Target, a bacterial methylase (possibly a single domain of it): MLPPLDLDVTGNWPNDRYDAAFSANTAHIMHLNMVESMFTGVAEVLKRGGRFCLYGPFNYEGRYTSESNAQFDLWLKARDPGSAIRDFEALNTMAEQGGMTLLNDHAMPANNRILVWEKVG

Starting nanobody (VHH), numbered sequentially rather than by an antibody scheme: DVQLQASGGGSVQAGGSLRLSCVASQNLDIFNVMGWYRQVPGSQRERVALIHRSSTSYAGSVEGRFTISRDNAKNSIYLQMNNLKPEDSAVYYCRANNDGDYWGQGTQVTVSS

The predicted pose of the binder on its target:
């Protein structure tokens, strides 16, 4: 497996168009402006019909999905006040603004999930 | 085994309304994303409306005219279609997923000018 590409989400993105993008354990670490930049950048590099897969913990309707996620969120904020488990609804708004529509929301081990969006526009 | 049964299609004049129903053979709580797609012969299916937990989303062409909803007690999702236009004519399919991906058999909507 090739090493990951070093990409600053607030900087320049590749000019190529892609069938898929995958990000794991990023949205709760990066500050919110960086998360917004990631969604914008991914939406621009995906082909129509392309998929964005985002792995991590997420909140729904302002609630944690587990006690372990609630404790993890406290740890995140103690390390960096700009880190937080993100609300699905906010992430989904960012995706829709970039022309991506939610396709799936898969449960994963350790109280994590994979959110899958499809580029439609 | 999951089955989806779509119904409620029919013929209507432009400006009219229809309500589509999709009944699942199982409790809706087993699904993650549910919604409606439509297809005109010779074209790909296109998203019309989705519901996921408390979030809904719509294709731009139907926003403000169509409303997706769910009734867990009846294992059903609905699509209320108001102010119908001839370009809304299509076969409408309901969809629901979890680890699997399930589609109903479709229901025809025909809107005449």
């Amino acid at each position: 497996m090739l090493p990951p590409l070093d990409l600053d989400v607030t900087g320049n993105w590749p000019n190529d168009r892609y069938d898929a993008a995958f990000s794991a354990n990023t949205a709760h670490i990066m500050h919110l402006n960086m998360v917004e930049s990631m969604f914008t950048g991914v939406a621009e590099v995906l082909k129509r019909g392309g998929r964005f897969c985002l792995y991590g913990p997420f909140n729904y309707e302002g609630r944690y999905t587990s006690e372990s996620n609630a404790q993890f969120d406290l740890w995140l904020k103690a390390r960096d006040p700009g880190s937080a488990i993100r609300d699905f609804e906010a992430l989904n708004t960012m995706a829709e603004q970039g022309g991506m529509t939610l396709l799936n929301d898969h449960a994963m081990p350790a109280n994590n999930r994979i959110l899958v969006w499809e580029k439609v526009g | 085994d999951v089955q989806l049964q779509a119904s409620g299609g029919g013929s209507v004049q432009a400006g009219g309304s229809l309500r589509l129903s999709c009944v699942a053979s199982q409790n809706l709580d087993i699904f993650n994303v549910m919604g409606w797609y439509r297809q005109v012969p010779g074209s790909q299916r296109e998203r019309v409306a989705l519901i996921h937990r408390s979030s809904t989303s719509y294709a731009g062409s139907v926003e403000g005219r169509f409303t997706i909803s769910r009734d867990n007690a009846k294992n059903s999702i609905y699509l209320q279609m108001n102010n119908l236009k001839p370009e809304d004519s299509a076969v409408y399919y309901c969809r629901a997923n979890n680890d699997g991906d399930y589609w109903g058999q479709g229901t025809q909507v025909t809107v005449s000018s």

The site on the methylase included strand residues Thr101 to His106 and Arg113, helical residues Phe88, Asn92 and Glu96, and loop residues Tyr60 and Glu61. In the starting complex, the nanobody's CDR1 and CDR3 lay against the strand, while its CDR2 also reached the helix and loop. All structures and binding outcomes described here were computed, not measured. Each mutant was built on and compared with the best design so far, called the reference.

H52W, in CDR2, made the modelled interaction much weaker. The nanobody's His52 had packed against the target's Tyr60, Phe88, Leu102 and Asp105, and hydrogen-bonded to Asp105. With tryptophan, no reliable binding pose emerged. The larger ring system probably could not fit among these neighbors while keeping that bond.

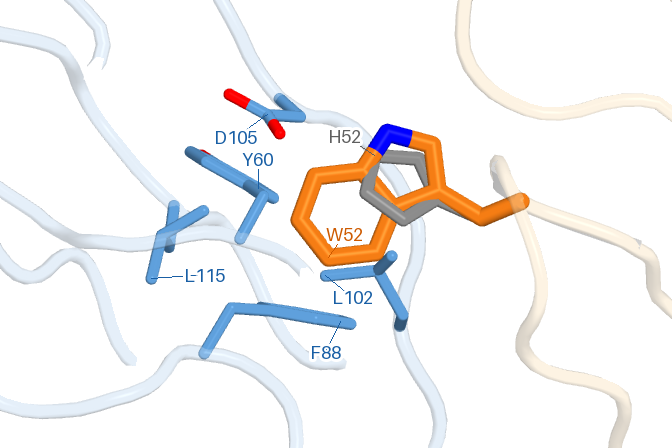
H52W laid onto the earlier design's pose, with the old side chain in gray, the new one in orange, and target residues including Tyr60, Phe88, Leu102 and Asp105 in blue. Each close-up shows one of several predicted models, with close polar atoms joined by dashes; only those that persist from model to model count as bonds in the text.

The calculation strongly disfavored S55P, also in CDR2. Ser55 had only grazed the target's Phe88 and Glu89, yet the proline mutant could not be placed with confidence. Proline restricts the backbone and removes its amide hydrogen, so it may have distorted the loop.

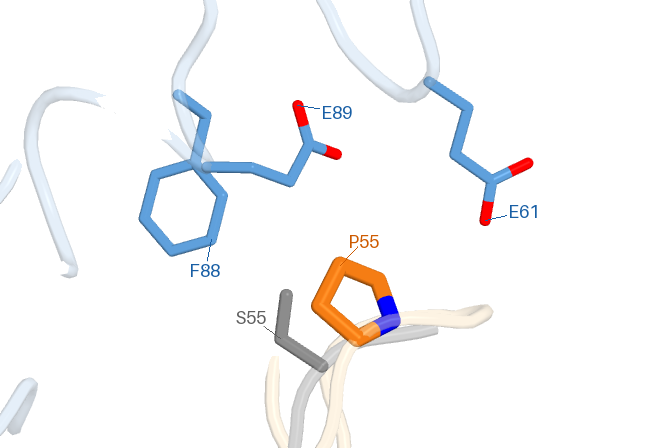
S55P beside the target's Glu61, Phe88 and Glu89.

R95F+N97S, in CDR3, weakened the modelled interaction. Arg95 had hydrogen-bonded to the backbone of the target's Leu103, whereas phenylalanine only packed against that residue. Ser97 kept the asparagine's bond to the same backbone but lost its bonding and packing with the target's Asn104. New bonds to Asn104 from the nanobody's Asn32 and Asn98 evidently did not compensate, and neither change could be blamed alone.

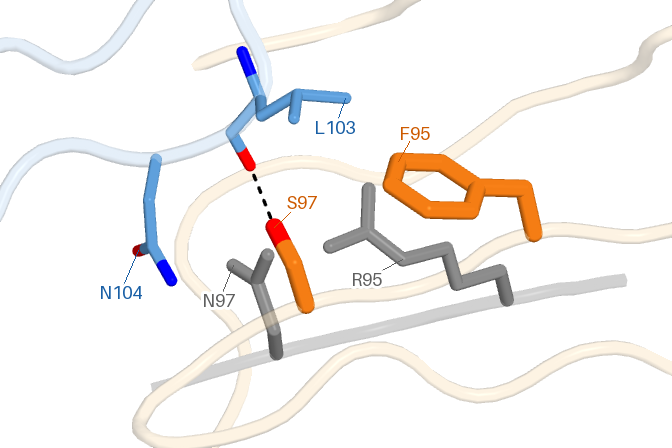
R95F+N97S with the target's Leu103 and Asn104.

With S54D, predicted binding fell sharply. Ser54 in CDR2 had packed on the target's Glu61 and hydrogen-bonded to it, and the mutant had no credible pose. Aspartate likely replaced a hydrogen-bond donor with a charge that the glutamate repelled.

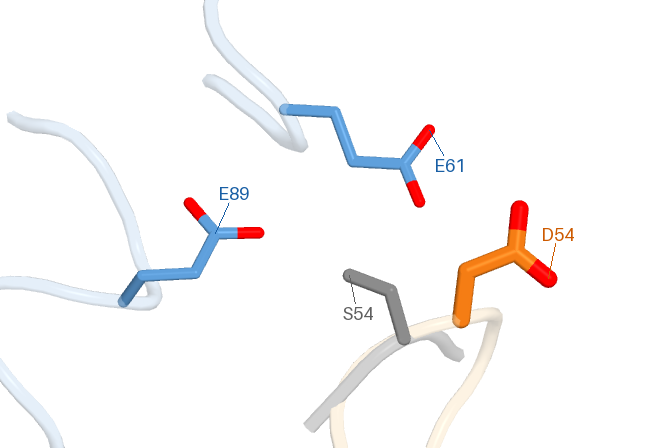
S54D near the target's Glu61 and Glu89.

N97T strengthened the modelled interaction and became the reference. Threonine kept the hydrogen bond to the target's Leu103 backbone but gave up the asparagine's contacts with Asn104, which bonded to the nanobody's Asn32 instead. The nanobody's Gln44 also gained a bond to the target's Arg48, although His52 left Tyr60 and Arg95 came near the like-charged target residue Arg51. These mixed shifts did not clearly explain the gain. Threonine's short, branched side chain may simply have sat better against the strand.

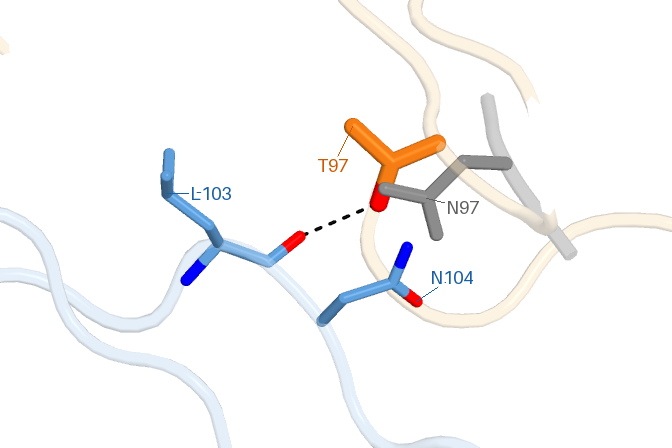
N97T against the target's Leu103 and Asn104.

S54G+T97I was disfavored by the calculation. Gly54 still bonded to the target's Glu61, through its backbone, but lost the serine's packing. Ile97 packed on the target's Leu103 and Asn104 without threonine's hydrogen bond, and the Gln44 bond to Arg48 disappeared. Both changes removed a hydroxyl from a polar contact, so either could have been responsible.

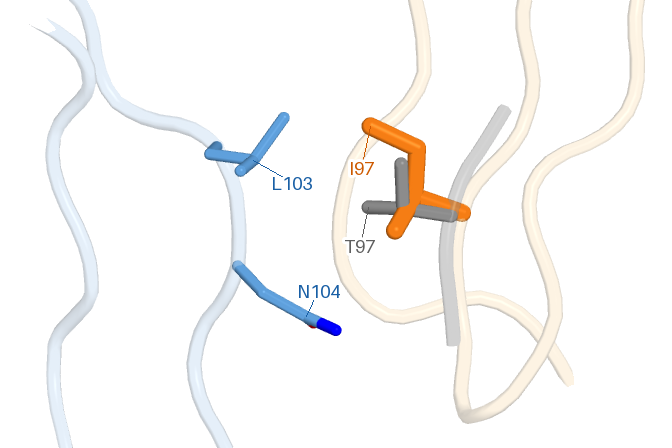
T97I, part of this mutant, with the target's Leu103 and Asn104.

The modelled interaction grew stronger with S55Y+S57K, and both CDR2 changes were carried forward. Where Ser55 had hardly reached the target, tyrosine packed on Asn92 and hydrogen-bonded to Glu96. Lys57 turned a serine hydrogen bond with Glu96 into a salt bridge and packed on Glu96 and Thr101. The longer side chains thus offered the helix's carboxylate both a donor and an opposite charge, though their shares of the gain could not be separated. The pose also shifted. The nanobody's Phe31 settled on the target's Tyr60 and Arg113, and His52 regained Tyr60, while Asn32 and Gln44 lost their hydrogen bonds.

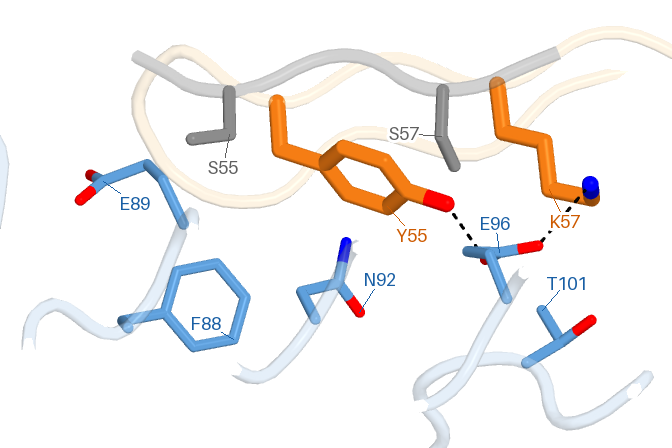
S55Y+S57K with the target's Phe88, Glu89, Asn92, Glu96 and Thr101.

S54Y left the modelled interaction far weaker. Tyrosine packed on the target's Tyr60 and Glu61 but lost the serine's hydrogen bond to Glu61. Despite new contacts from the nanobody's Asn32 and Tyr55, Phe31 came off Tyr60 and Arg113, and His52 stopped packing on Asp105. Taken with the aspartate and glycine mutants, this suggested that position 54 suited a small, neutral side chain able to donate a hydrogen bond.

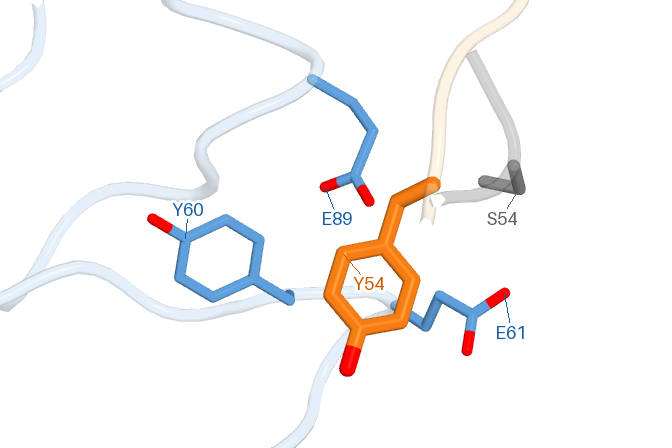
S54Y beside the target's Tyr60, Glu61 and Glu89.

L50S, in CDR2, was heavily disfavored. Leu50 had only brushed the target's Thr101 and Leu102, and serine brushed Thr101 alone, so direct contacts explained little. The pose moved, however, separating the nanobody's Phe31 from Tyr60 and Arg113 and breaking a salt bridge between its Arg53 and the target's Glu61. Gains elsewhere, including a salt bridge from framework Arg47 to the target's Glu96, did not offset this. Leucine may have helped to seat the nanobody.

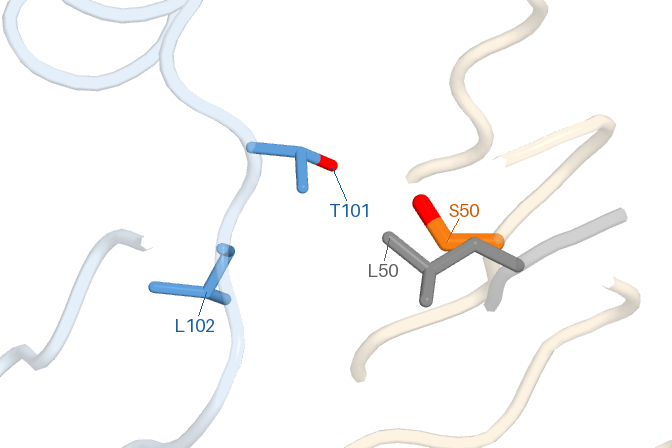
L50S near the target's Thr101 and Leu102.

L50V+T97S produced a much weaker modelled interaction. Val50 retained only a faint touch on the target's Leu102. In the reference, Thr97 bonded to both the target's Leu103 backbone and Asn104, and serine kept only the latter. The nanobody's Arg95 picked up a bond to Leu103, but the Asn98 backbone lost its bond to Asn104. Each change removed just one carbon, and the contacts did not show which mattered more.

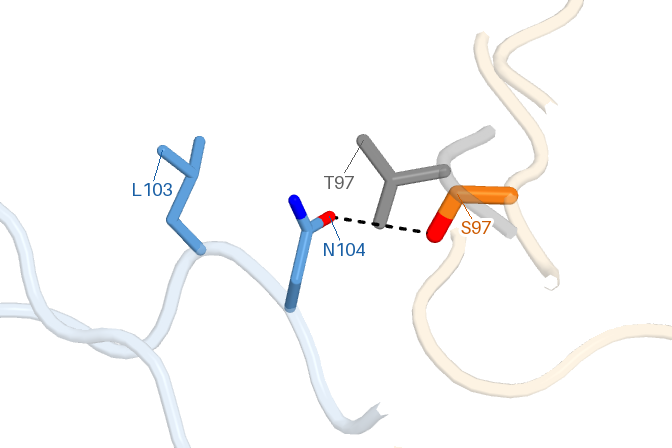
T97S, part of this mutant, against the target's Leu103 and Asn104.

Predicted binding declined with L50Y. Tyrosine made more direct contact than leucine, hydrogen-bonding to the target's Asn92 and packing on Leu102. But the pose shifted: the nanobody's Phe31 lost Tyr60 and Arg113, His52 lost Tyr60, and Arg53 approached the like-charged Arg113. Since smaller and larger replacements both fared poorly, leucine's size and shape probably supported the fit of the wider interface.

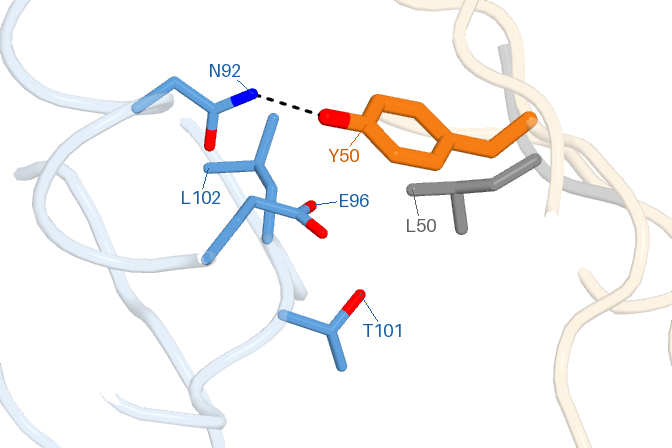
L50Y among the target's Asn92, Glu96, Thr101 and Leu102.

H52L was strongly disfavored by the calculation, which found no dependable pose. Leucine might have suited the target's hydrophobic Phe88 and Leu102, but it offered neither histidine's flat ring nor a side-chain partner for Asp105. Hydrophobic bulk alone was apparently insufficient.

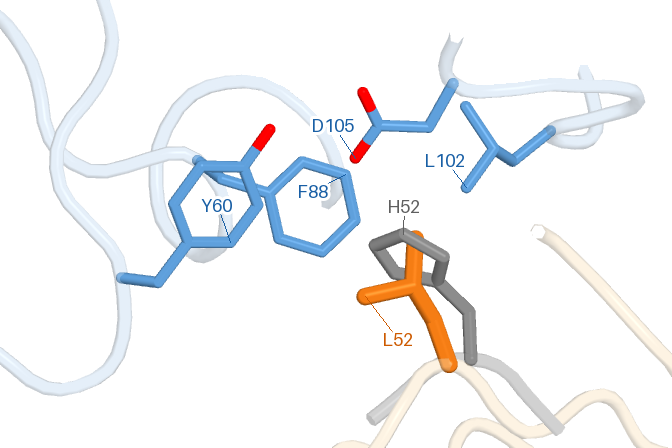
H52L with the target's Tyr60, Phe88, Leu102 and Asp105.

F31V, in CDR1, gave a weaker modelled interaction. Phenylalanine had spanned the target's Tyr60, Asp105 and Arg113, while valine reached only Arg113. The nanobody's His52 also lost Tyr60, Thr97 lost its bond to Asn104, and Arg53 lost its salt bridge with Glu61 and moved near Arg113. A broad aromatic face seemed to hold this patch together better than a short aliphatic group.

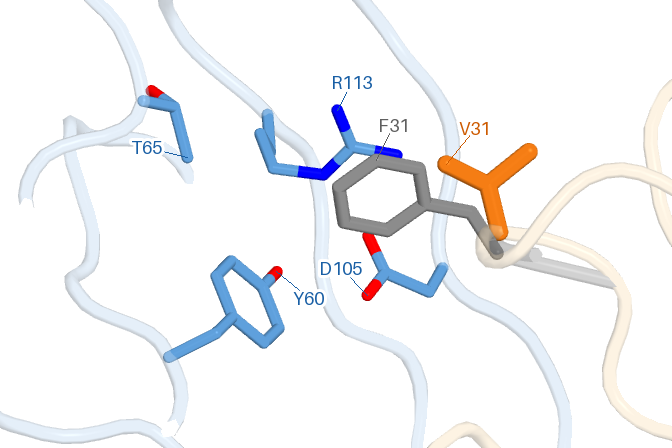
F31V near the target's Tyr60, Thr65, Asp105 and Arg113.

For H52K+K57F, the predicted loss of binding was large, and no trustworthy pose remained. Lysine could in principle pair with the target's Asp105, but it lacked the ring that had packed among Tyr60, Phe88 and Leu102. Phenylalanine at 57 could not form the salt bridge with the target's Glu96. Either change might have been enough to cause the loss.

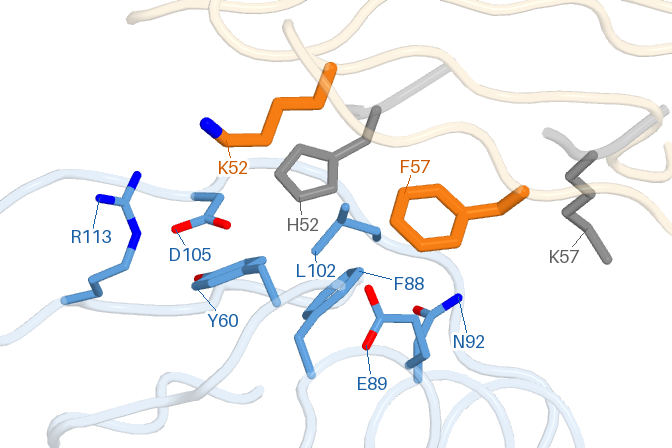
H52K+K57F with target residues including Tyr60, Phe88, Asn92, Leu102 and Asp105.

The calculation favored N98G, in CDR3, and this mutant became the reference. Asn98 had bonded to the target's Asn104 and His106 through its backbone, and glycine kept those bonds. Neighboring Thr97 gained packing on Asn104. Removing the side chain may have let the loop lie more snugly against the strand.

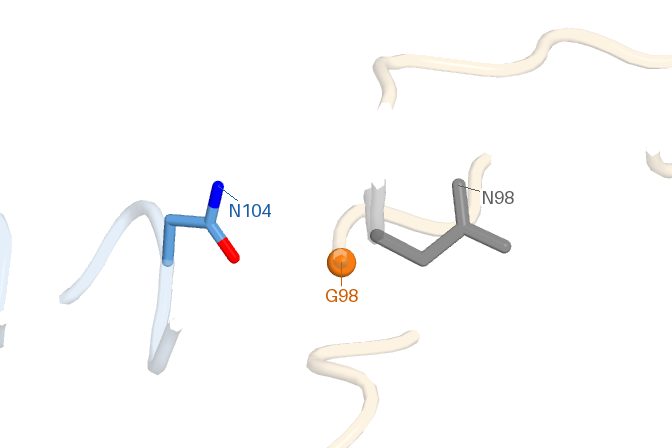
N98G beside the target's Asn104.

F31L+L50V lowered predicted binding. Leu31 still packed on the target's Tyr60 and Arg113 but no longer on Asp105, and Val50 grazed Leu102 while losing Thr101. The result was consistent with earlier reductions in size at both positions, without isolating either change.

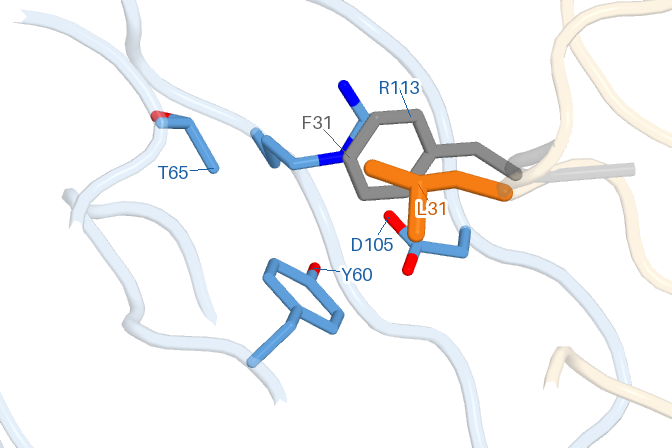
F31L, part of this mutant, with the target's Tyr60, Thr65, Asp105 and Arg113.

H52T weakened the modelled interaction greatly. Threonine made only glancing contact with the target's Leu102, giving up histidine's packing and its bond to Asp105. The pose shifted, and although the nanobody's Asn32, Arg47 and Tyr55 found new contacts, Phe31 lost Tyr60, Asp105 and Arg113. Across the replacements tried, position 52 appeared to need a compact ring and a well-placed hydrogen-bonding group together.

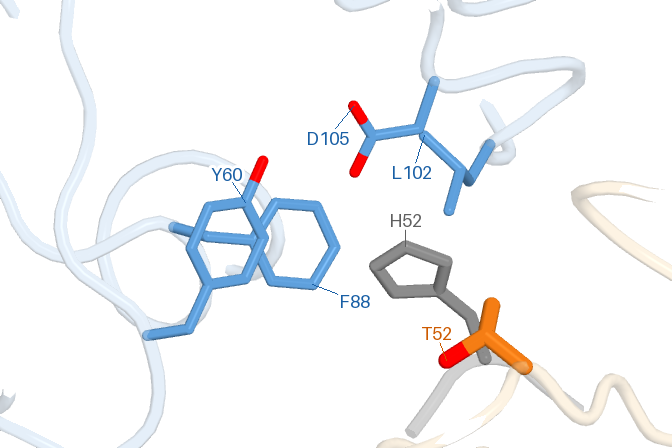
H52T with the target's Tyr60, Phe88, Leu102 and Asp105.

Y55F was disfavored by a wide margin. Without the hydroxyl, the ring lost its bond to the target's Glu96 and packed on Phe88 and Leu102 as well as Asn92. In CDR1, Asn32 gained contacts with the target's Asn104 and Asp105, but Phe31 came away from Tyr60, Asp105 and Arg113. Because only the hydroxyl differed, its bond to Glu96 likely helped to orient the nanobody in a way that extra packing could not.

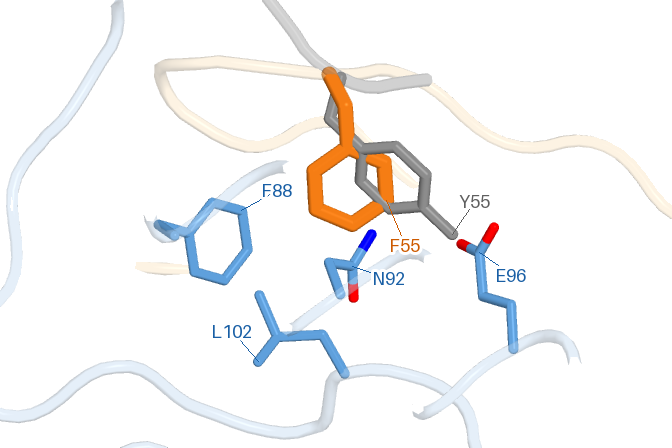
Y55F among the target's Phe88, Asn92, Glu96 and Leu102.

With G98T, the modelled interaction became weaker. The backbone at 98 kept its bond to the target's Asn104 but lost the one to His106. Glycine had now outperformed both asparagine and threonine, which suggested that a side chain here hindered the backbone's best placement.

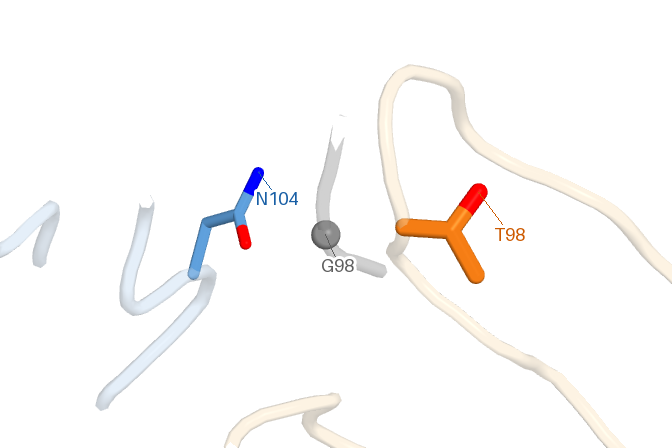
G98T beside the target's Asn104.

The best design overall carried S55Y+S57K+N97T+N98G. Its modelled interaction was far stronger than that of the starting nanobody, and its interface was predicted with confidence.

Final nanobody: DVQLQASGGGSVQAGGSLRLSCVASQNLDIFNVMGWYRQVPGSQRERVALIHRSYTKYAGSVEGRFTISRDNAKNSIYLQMNNLKPEDSAVYYCRATGDGDYWGQGTQVTVSS

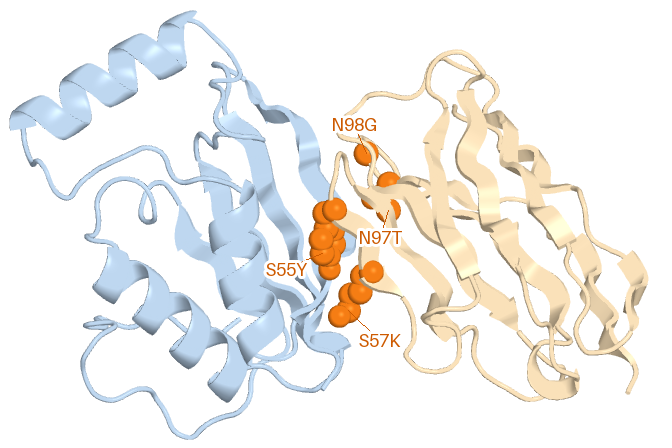
The whole final complex, with the target in pale blue, the nanobody in pale orange, and side chains that differ from the start as orange spheres.

Against this methylase, the predictions favored a nanobody centered on His52, whose ring packed among the target's Tyr60, Phe88, Leu102 and Asp105 while bonding to Asp105. Next to it, they favored an aromatic residue at 31 covering the target's Tyr60, Asp105 and Arg113. The target's acidic residues called for donors and positive charges: the nanobody's Tyr55, with its hydroxyl, and Lys57 at Glu96, and its Ser54 and Arg53 at Glu61. Along the target's strand, small residues did best, with Thr97 bonding to Leu103 and Asn104 and the Gly98 backbone bonding to Asn104 and His106. The nanobody's Leu50 was worth keeping despite its light contact.

The calculation disfavored replacing His52, resizing position 50, shrinking the ring at 31, placing an acidic or bulky residue at 54, using proline or phenylalanine at 55, and putting a side chain at 98. Added packing was generally a poor trade when it cost a hydrogen bond or pulled the nanobody's Phe31 off the target.